# Antibody Fv variants against a DUF4222 domain-containing protein

The target is a DUF4222 domain-containing protein from Enterobacteriaceae.

Target sequence (residues cited without a prefix): MFSLVQRGQLYADDNGWPVIIYDCDARRVVCRRENGRLRPVSIGEFNGRFERLEHDEYRQIKAEMAQEENIKNLRALRGRSG

Starting Fv (H: for heavy, L: for light, each chain numbered sequentially): VH: QVQLQESGPGLVKPSETLSLTCTVSGFSVSDYILHWVRQAPGKGLEWLGVIDYSGNTYYNTPFTSRLTISVDTSKNQFSLKLSSVTAADTAVYYCARNKVRTFRHWGQGTLVTVSS VL: EIVLTQSPDFQSVTPKEKVTITCRASQSVVGWLHWYQQKPDQSPKLLIKHTKFLLSGIPSRFSGSGSGTDFTLTINSLEAEDAATYYCQQMRESLFTFGQGTKLEIK

In silico complex, binder last:
């Protein structure tokens, strides 16, 4: 039985990063990353490599990504000022 | 139904090569990443390594010179070879299926004893 | 390499007690810290993924917390069936590591 995949659903990709389903058909799923970039994935790879996220899981991972980026920016500024 | 099963010789002599196979059912090895983990008797879990979708291998630091992990998609099998074994390599060896940075599915494990 | 240090190594506990196990990472794993339970002669079983998210079928008496380098697994009212060894695992970096384990026994 094929899983029902719909545009707008929230997933973690194979690296655990949050993606949103942009488009899908019988043979592939197109995911949109946080940076807006689209990634087509075959159905077999999608089913094996991606996991559906609940909203609270998605929000937590997204917040962690944003915090990681903020920490990198602060360290870069401190390194320049010595 | 997702299943992983380790197989191979239960006894290996020192200095020889330990060779194990993980046979899987309910999924294709080409669609998932599989890892090897071991556990010496009475000890904790130790990650050994992985082969990714592109065929790149990543091995835990102590094993980089002795470990070879490979996949055979035609047989739906995942394999480990560890060369120059000693008694310290006596352990239960597990294969584990990776999905989104977790190991939800594990094999039963197979004990390999390194002894003369 | 990220080293995970669990505490305690061993604890003898009475049923219905609250049990707390800690895991400290040598450098930040953000939230990519998981907890496994292993009973004798069994494969490890994933209990909690990504710091605090319980897997389906795991009793609600289990909970996880923490971030960065300091993480905690809590069993709020220990059951006899919870006697097992517990491992934390990080999967933030490709050289994945486990903590050394915490063995819980029933008094």
């Amino acid at each position: 039985m094929f899983s029902l995949v719909q545009r707008g659903q929230l997933y973690a990709d194979d690296n655990g990063w949050p993606v949103i389903i942009y488009d899908c058909d019988a043979r592939r799923v197109v995911c949109r990353r946080e940076n807006g970039r689209l990634r087509p994935v075959s159905i077999g790879e999608f089913n094996g490599r991606f996991e559906r996220l609940e909203h609270d899981e998605y929000r937590q991972i997204k917040a962690e990504m944003a915090q990681e980026e903020n920490i990198k920016n602060l360290r870069a500024l401190r390194g320049r000022s010595g | 139904q997702v299943q992983l099963q380790e197989s191979g010789p239960g006894l290996v002599k020192p200095s020889e090569t330990l060779s194990l196979t993980c046979t899987v059912s309910g999924f294709s090895v080409s669609d998932y990443i599989l890892h090897w983990v071991r556990q010496a008797p009475g000890k904790g879990l130790e990650w050994l390594g992985v082969i990714d979708y592109s065929g790149n291998t990543y091995y835990n630091t102590p094993f980089t010179s002795r470990l070879t992990i490979s996949v055979d998609t035609s047989k739906n099998q995942f394999s480990l070879k560890l060369s120059s074994v000693t008694a310290a390599d006596t352990a239960v060896y597990y294969c584990a299926r990776n999905k989104v940075r977790t190991f939800r599915h594990w094999g039963q494990g197979t004990l390999v004893t390194v002894s003369s | 390499e990220i080293v995970l240090t669990q505490s305690p190594d061993f604890q003898s506990v009475t049923p219905k007690e609250k049990v707390t196990i800690t895991c400290r990472a040598s450098q930040s794993v953000v939230g990519w810290l998981h907890w496994y339970q292993q009973k004798p002669d069994q494969s490890p079983k994933l209990l909690i993924k990504h710091t605090k998210f319980l897997l389906s079928g795991i009793p609600s008496r289990f909970s996880g917390s923490g971030s960065g380098t300091d993480f905690t697994l809590t069993i709020n009212s220990l059951e006899a069936e919870d006697a097992a060894t517990y491992y934390c695992q990080q999967m933030r970096e490709s050289l994945f590591t486990f903590g050394q384990g915490t063995k819980l026994e029933i008094k």

All structures, and all verdicts on whether binding rises, falls or holds, are computed rather than measured.

## Step 1: H:V100K

With H:V100K, predicted affinity is lower than for the starting design, which remains the template. The valine, in CDR-H3, rests against A12, F50 and E51. The variant cannot be placed reliably, but a long, charged lysine probably fits this partly nonpolar spot poorly, even with E51 nearby.

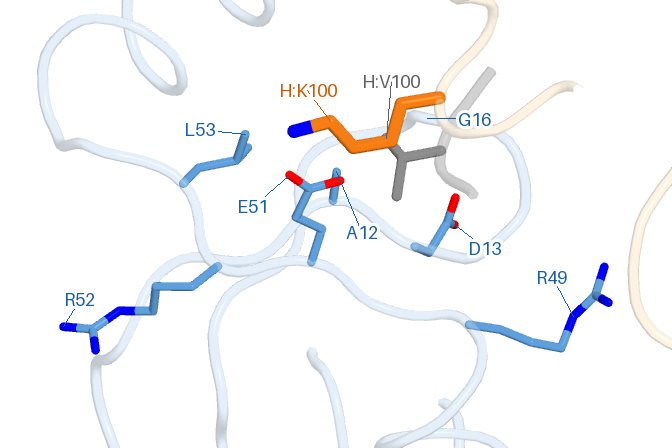
H:V100K near A12, E51 and R52, with the old side chain gray, the new one orange and target residues blue. In every panel, a dashed line is a polar contact in that particular model; the text goes by what most predictions agree on, which may be fewer bonds.

## Step 2: H:K99V, H:R101N, L:K49H, L:R92N

Together, H:K99V, H:R101N, L:K49H and L:R92N are predicted to diminish binding. In the template, H:K99 hydrogen-bonds to the backbone of N47 and F50, and H:R101 to that of N15. L:K49 forms salt bridges with E51 and E57, and L:R92 with E68. The new geometry is uncertain, though removing four positive charges plausibly hurts against so acidic a surface.

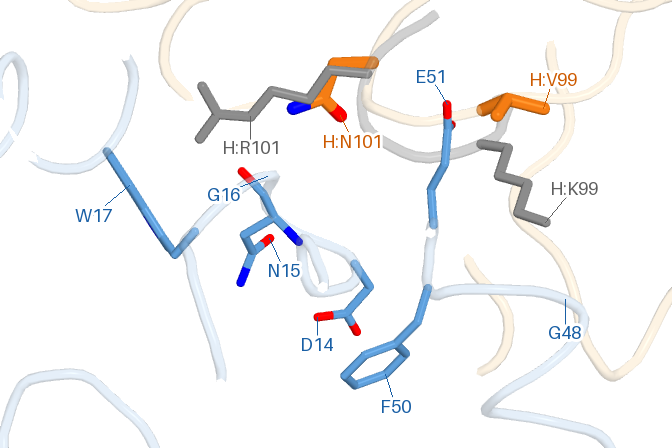
H:K99V and H:R101N, laid onto the template's pose, near N15, F50 and E51.

## Step 3: L:V30L, L:W32Y

The CDR-L1 pair L:V30L and L:W32Y is expected to reduce affinity. L:V30 touches E64 and E68, while L:W32 lies on G16. Glycine leaves its backbone open to a broad ring, which may favor tryptophan, but there is no dependable model of the variant and either mutation could be responsible.

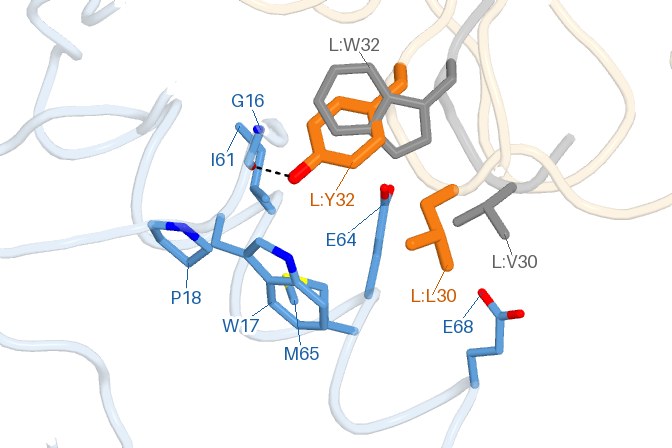
L:V30L and L:W32Y with G16, E64 and E68.

## Step 4: H:D31N, L:W32Y

Combining H:D31N with L:W32Y is predicted to be damaging. H:D31, in CDR-H1, contacts G44 in the template; the new contacts are unresolved. L:W32Y is shared with the previous step, making it a suspect, although it is not tested alone.

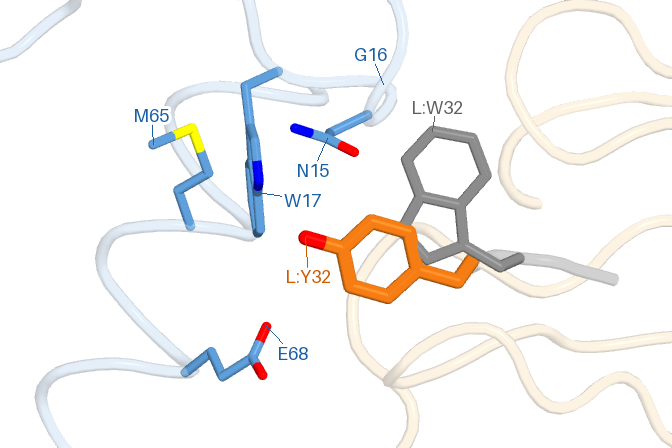
L:W32Y beside N15, G16 and W17.

## Step 5: H:D31N, H:Y32T, H:R104G, L:F53L

Predicted affinity is lower with H:D31N, H:Y32T, H:R104G and L:F53L. The set removes the H:R104 salt bridge to E51 and two aromatic rings: H:Y32, against G48, and L:F53, against D56, E57 and Q60. With four mutations and no trustworthy structure, the cost cannot be apportioned.

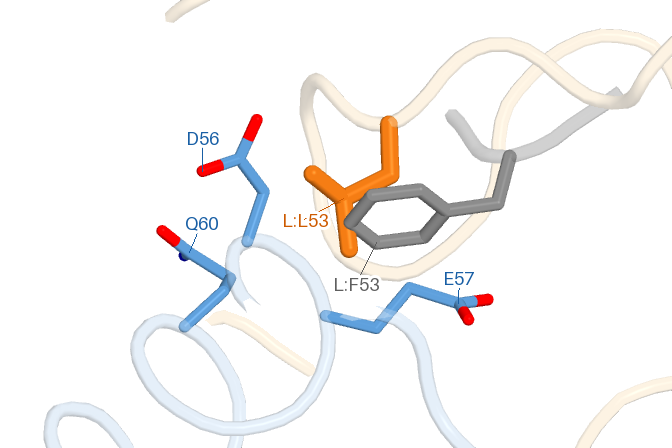
L:F53L with D56, E57 and Q60.

## Step 6: H:K99R

On its own, H:K99R is expected to reduce affinity. The lysine leans on E51 and donates hydrogen bonds to the N47 and F50 backbone. Arginine keeps the charge, so its larger, flat tip may be the problem, though its placement is uncertain.

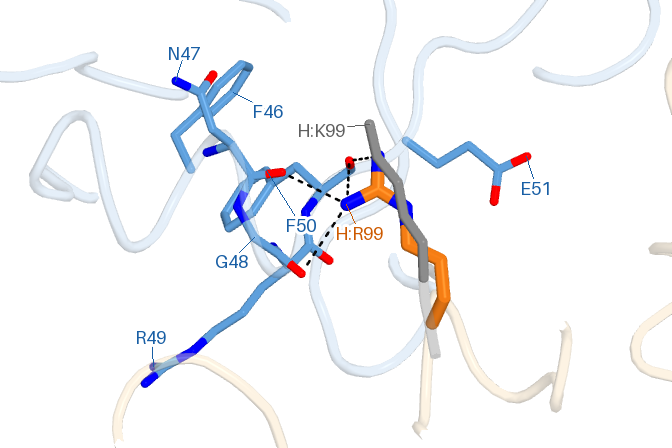
H:K99R near N47, F50 and E51.

## Step 7: H:D31L, H:Y32D, H:K99S, L:K49N

The combination of H:D31L, H:Y32D, H:K99S and L:K49N is predicted to be severely damaging, so the starting design is still the template. No reliable complex emerges. Likely costs include losing one lysine's backbone hydrogen bonds and the other's salt bridges, and replacing the ring on G48 with a carboxylate.

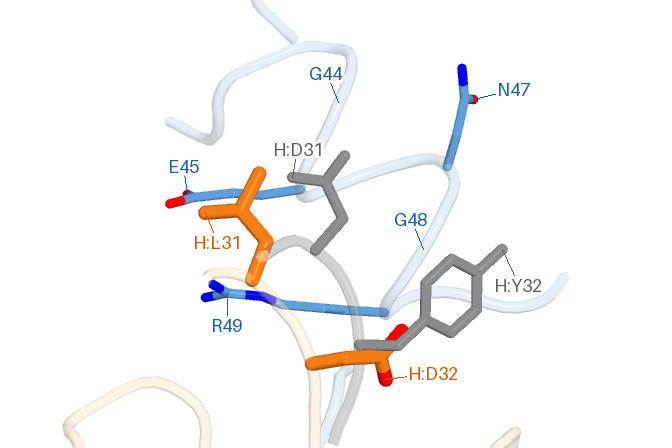
H:D31L and H:Y32D, laid onto the template's pose, near G44, G48 and R49.

## Step 8: H:D31N, H:N98Q, L:K49R, L:R92N

Introducing H:D31N, H:N98Q, L:K49R and L:R92N is predicted to boost binding greatly, and this variant becomes the template. Where the aspartate touched G44, H:N31 contacts G48 and hydrogen-bonds to R49. In CDR-H3, H:N98 had no lasting contact, whereas glutamine, one methylene longer, hydrogen-bonds to N15 and the D14 backbone. The framework residue L:R49 keeps both salt bridges and adds a hydrogen bond to the R52 backbone. L:N92 gives up the bridge to E68.

Elsewhere, H:S30 and H:R97 gain hydrogen bonds to R49 and G48, respectively, while H:Y53 loses its bond to R49. The richer polar network probably explains the gain, but no single mutation can take the credit.

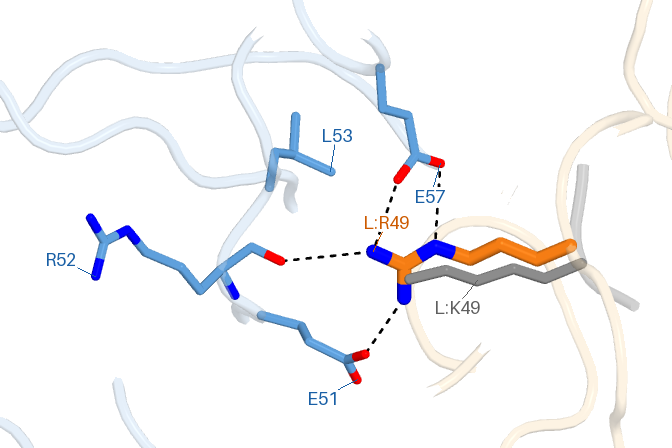
L:K49R with E51, R52 and E57.

## Step 9: L:F53L

Against the new template, L:F53L gives much lower predicted affinity. The CDR-L2 phenylalanine spans D56, E57 and Q60 on a target helix; leucine reaches only E57, and L:H50 also loses its packing against E64. A flat ring apparently covers this surface better than a branched chain.

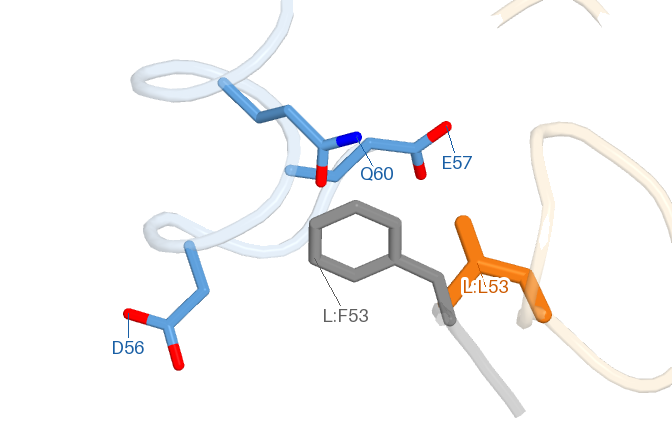
L:F53L beside D56, E57 and Q60.

## Step 10: L:F53Y

L:F53Y is predicted to be tolerated, with no clear gain, so the template keeps phenylalanine. Tyrosine still lies against E57 and now hydrogen-bonds to D56 and Q60. Those bonds may merely repay the cost of taking the hydroxyl out of water, or offset heavy-chain losses such as the H:K99 bond to F50.

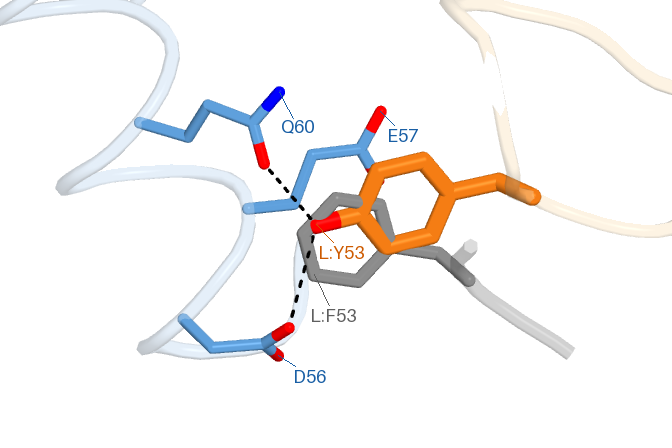
L:F53Y with D56, E57 and Q60.

## Step 11: L:N92R

The reversion L:N92R is expected to enhance affinity and joins the template. Asparagine at this CDR-L3 position makes no persistent contact, while arginine restores the salt bridge to E68. H:K99 also gains a salt bridge with D14. This suggests that step 8 advanced despite L:R92N.

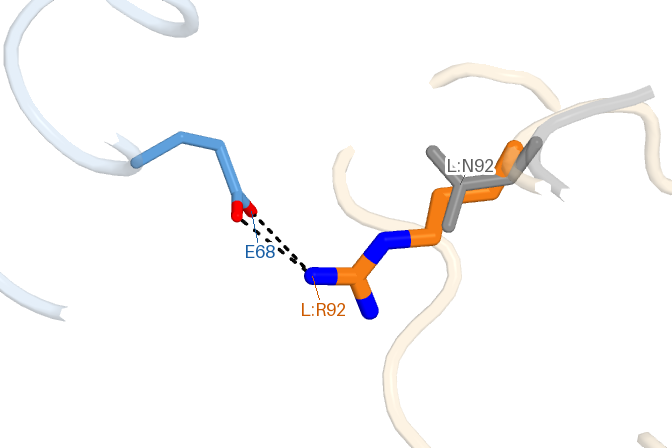
L:N92R and E68.

## Step 12: L:F53W

L:F53W is predicted to diminish binding sharply. Tryptophan retains D56 and E57 but loses Q60, and several heavy-chain contacts rearrange. Leucine also lost Q60, whereas tyrosine kept it, so the site seems to favor a six-membered ring that engages all three residues.

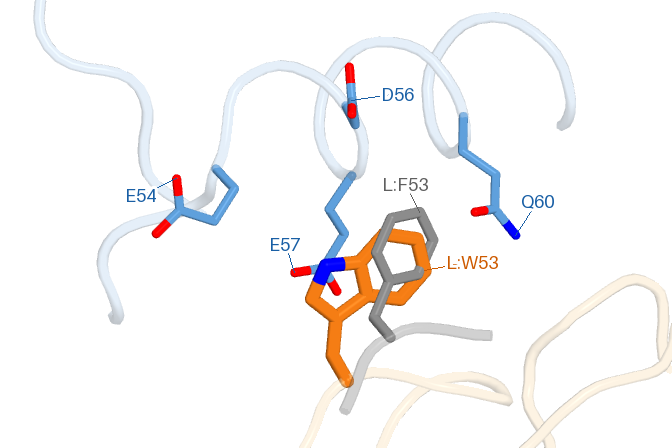
L:F53W near E54, D56, E57 and Q60.

## Step 13: L:R92T

With L:R92T, predicted affinity is lower, and arginine stays. Short, neutral threonine only grazes E68, and H:N31 loses its contacts with G48 and R49. As with asparagine, the likely deficit is a positive charge that can reach the glutamate.

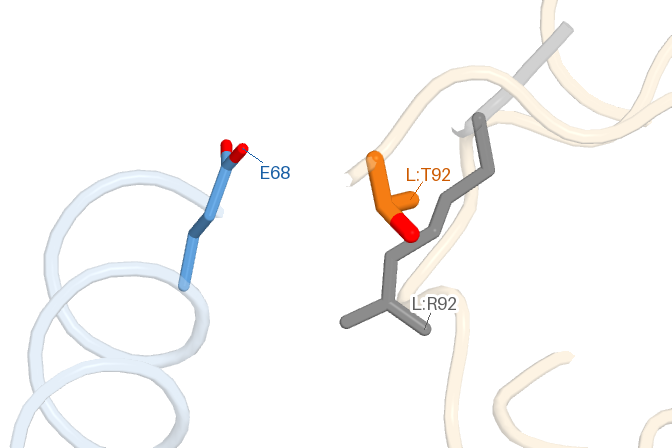
L:R92T and E68.

## Step 14: H:F27Y, L:L95P

Pairing H:F27Y with L:L95P is predicted to be advantageous, and both enter the template. The contacts do not explain why. H:F27, in CDR-H1, touched N47 and G48, yet the tyrosine has no stable partner on the target, and neither does L:L95 or L:P95. Proline might stiffen CDR-L3 in a useful shape, but that is conjecture, and the two effects are not separated.

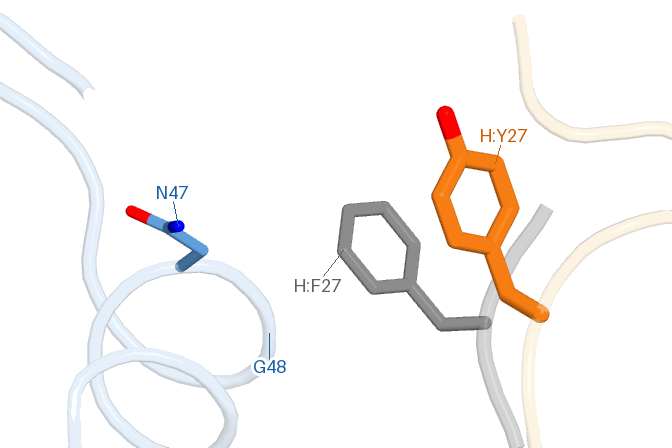
H:F27Y with N47 and G48.

## Step 15: L:V30I, L:W32L, L:R49K, L:K52S

Together, L:V30I, L:W32L, L:R49K and L:K52S are expected to reduce affinity substantially and are not kept. L:I30 adds contacts with Q67 and I71, L:K49 preserves both salt bridges, and L:S52 loses only a glancing contact with Q60. L:L32, however, touches E64 instead of G16 and I61, and H:Q98 and H:Y53 lose hydrogen bonds to the D14–N15 loop. Losing the tryptophan is a plausible cause, consistent with steps 3 and 4, but it is never isolated.

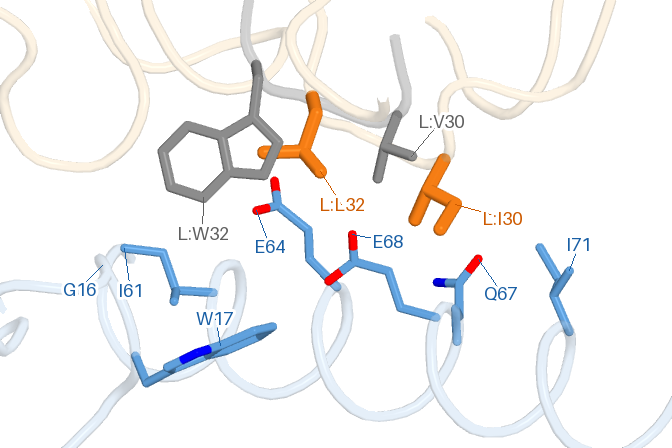
L:V30I and L:W32L with G16, I61, E64, E68 and I71.

## The final design

The best design is the step 14 template, carrying H:F27Y, H:D31N, H:N98Q, L:K49R and L:L95P. Its predicted affinity is much higher than the starting design's, and its interface is modelled with confidence.

Final sequence: VH: QVQLQESGPGLVKPSETLSLTCTVSGYSVSNYILHWVRQAPGKGLEWLGVIDYSGNTYYNTPFTSRLTISVDTSKNQFSLKLSSVTAADTAVYYCARQKVRTFRHWGQGTLVTVSS VL: EIVLTQSPDFQSVTPKEKVTITCRASQSVVGWLHWYQQKPDQSPKLLIRHTKFLLSGIPSRFSGSGSGTDFTLTINSLEAEDAATYYCQQMRESPFTFGQGTKLEIK

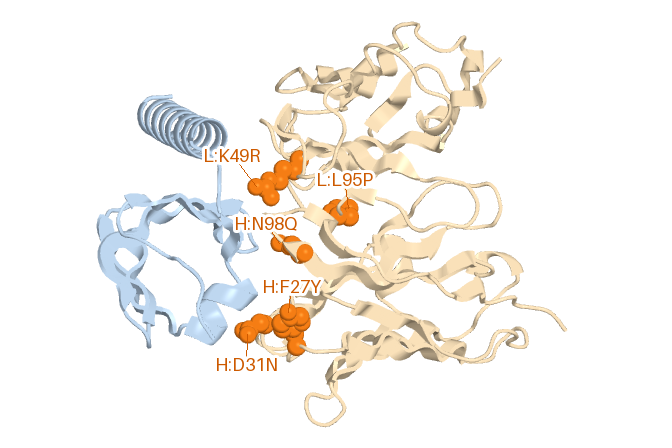
The final complex, with the target pale blue, the binder pale orange and side chains that differ from the start as orange spheres.

## What this target wants from a binder

On the light chain, the predictions favor long, positive side chains facing glutamates: L:R49 at E51 and E57, and L:R92 at E68. They also favor L:F53, or tyrosine there, across D56, E57 and Q60, and probably the broad ring of L:W32 over G16 and I61. L:V30 and L:H50 complete the contact around E64.

On the heavy chain, the favored design hydrogen-bonds to G48 and R49 through H:S30, H:N31, H:R97 and H:K99, and to the D14–N15 loop through H:Y53, H:Q98 and the backbone of H:V100 and H:R101. The small, nonpolar side chain of H:V100 sits against A12.

The predictions argue against leucine or tryptophan in place of L:F53, short neutral residues in place of L:R92, and stripping several basic residues at once. Positive charge must apparently also fit its site, since both H:V100K and H:K99R are predicted to be damaging.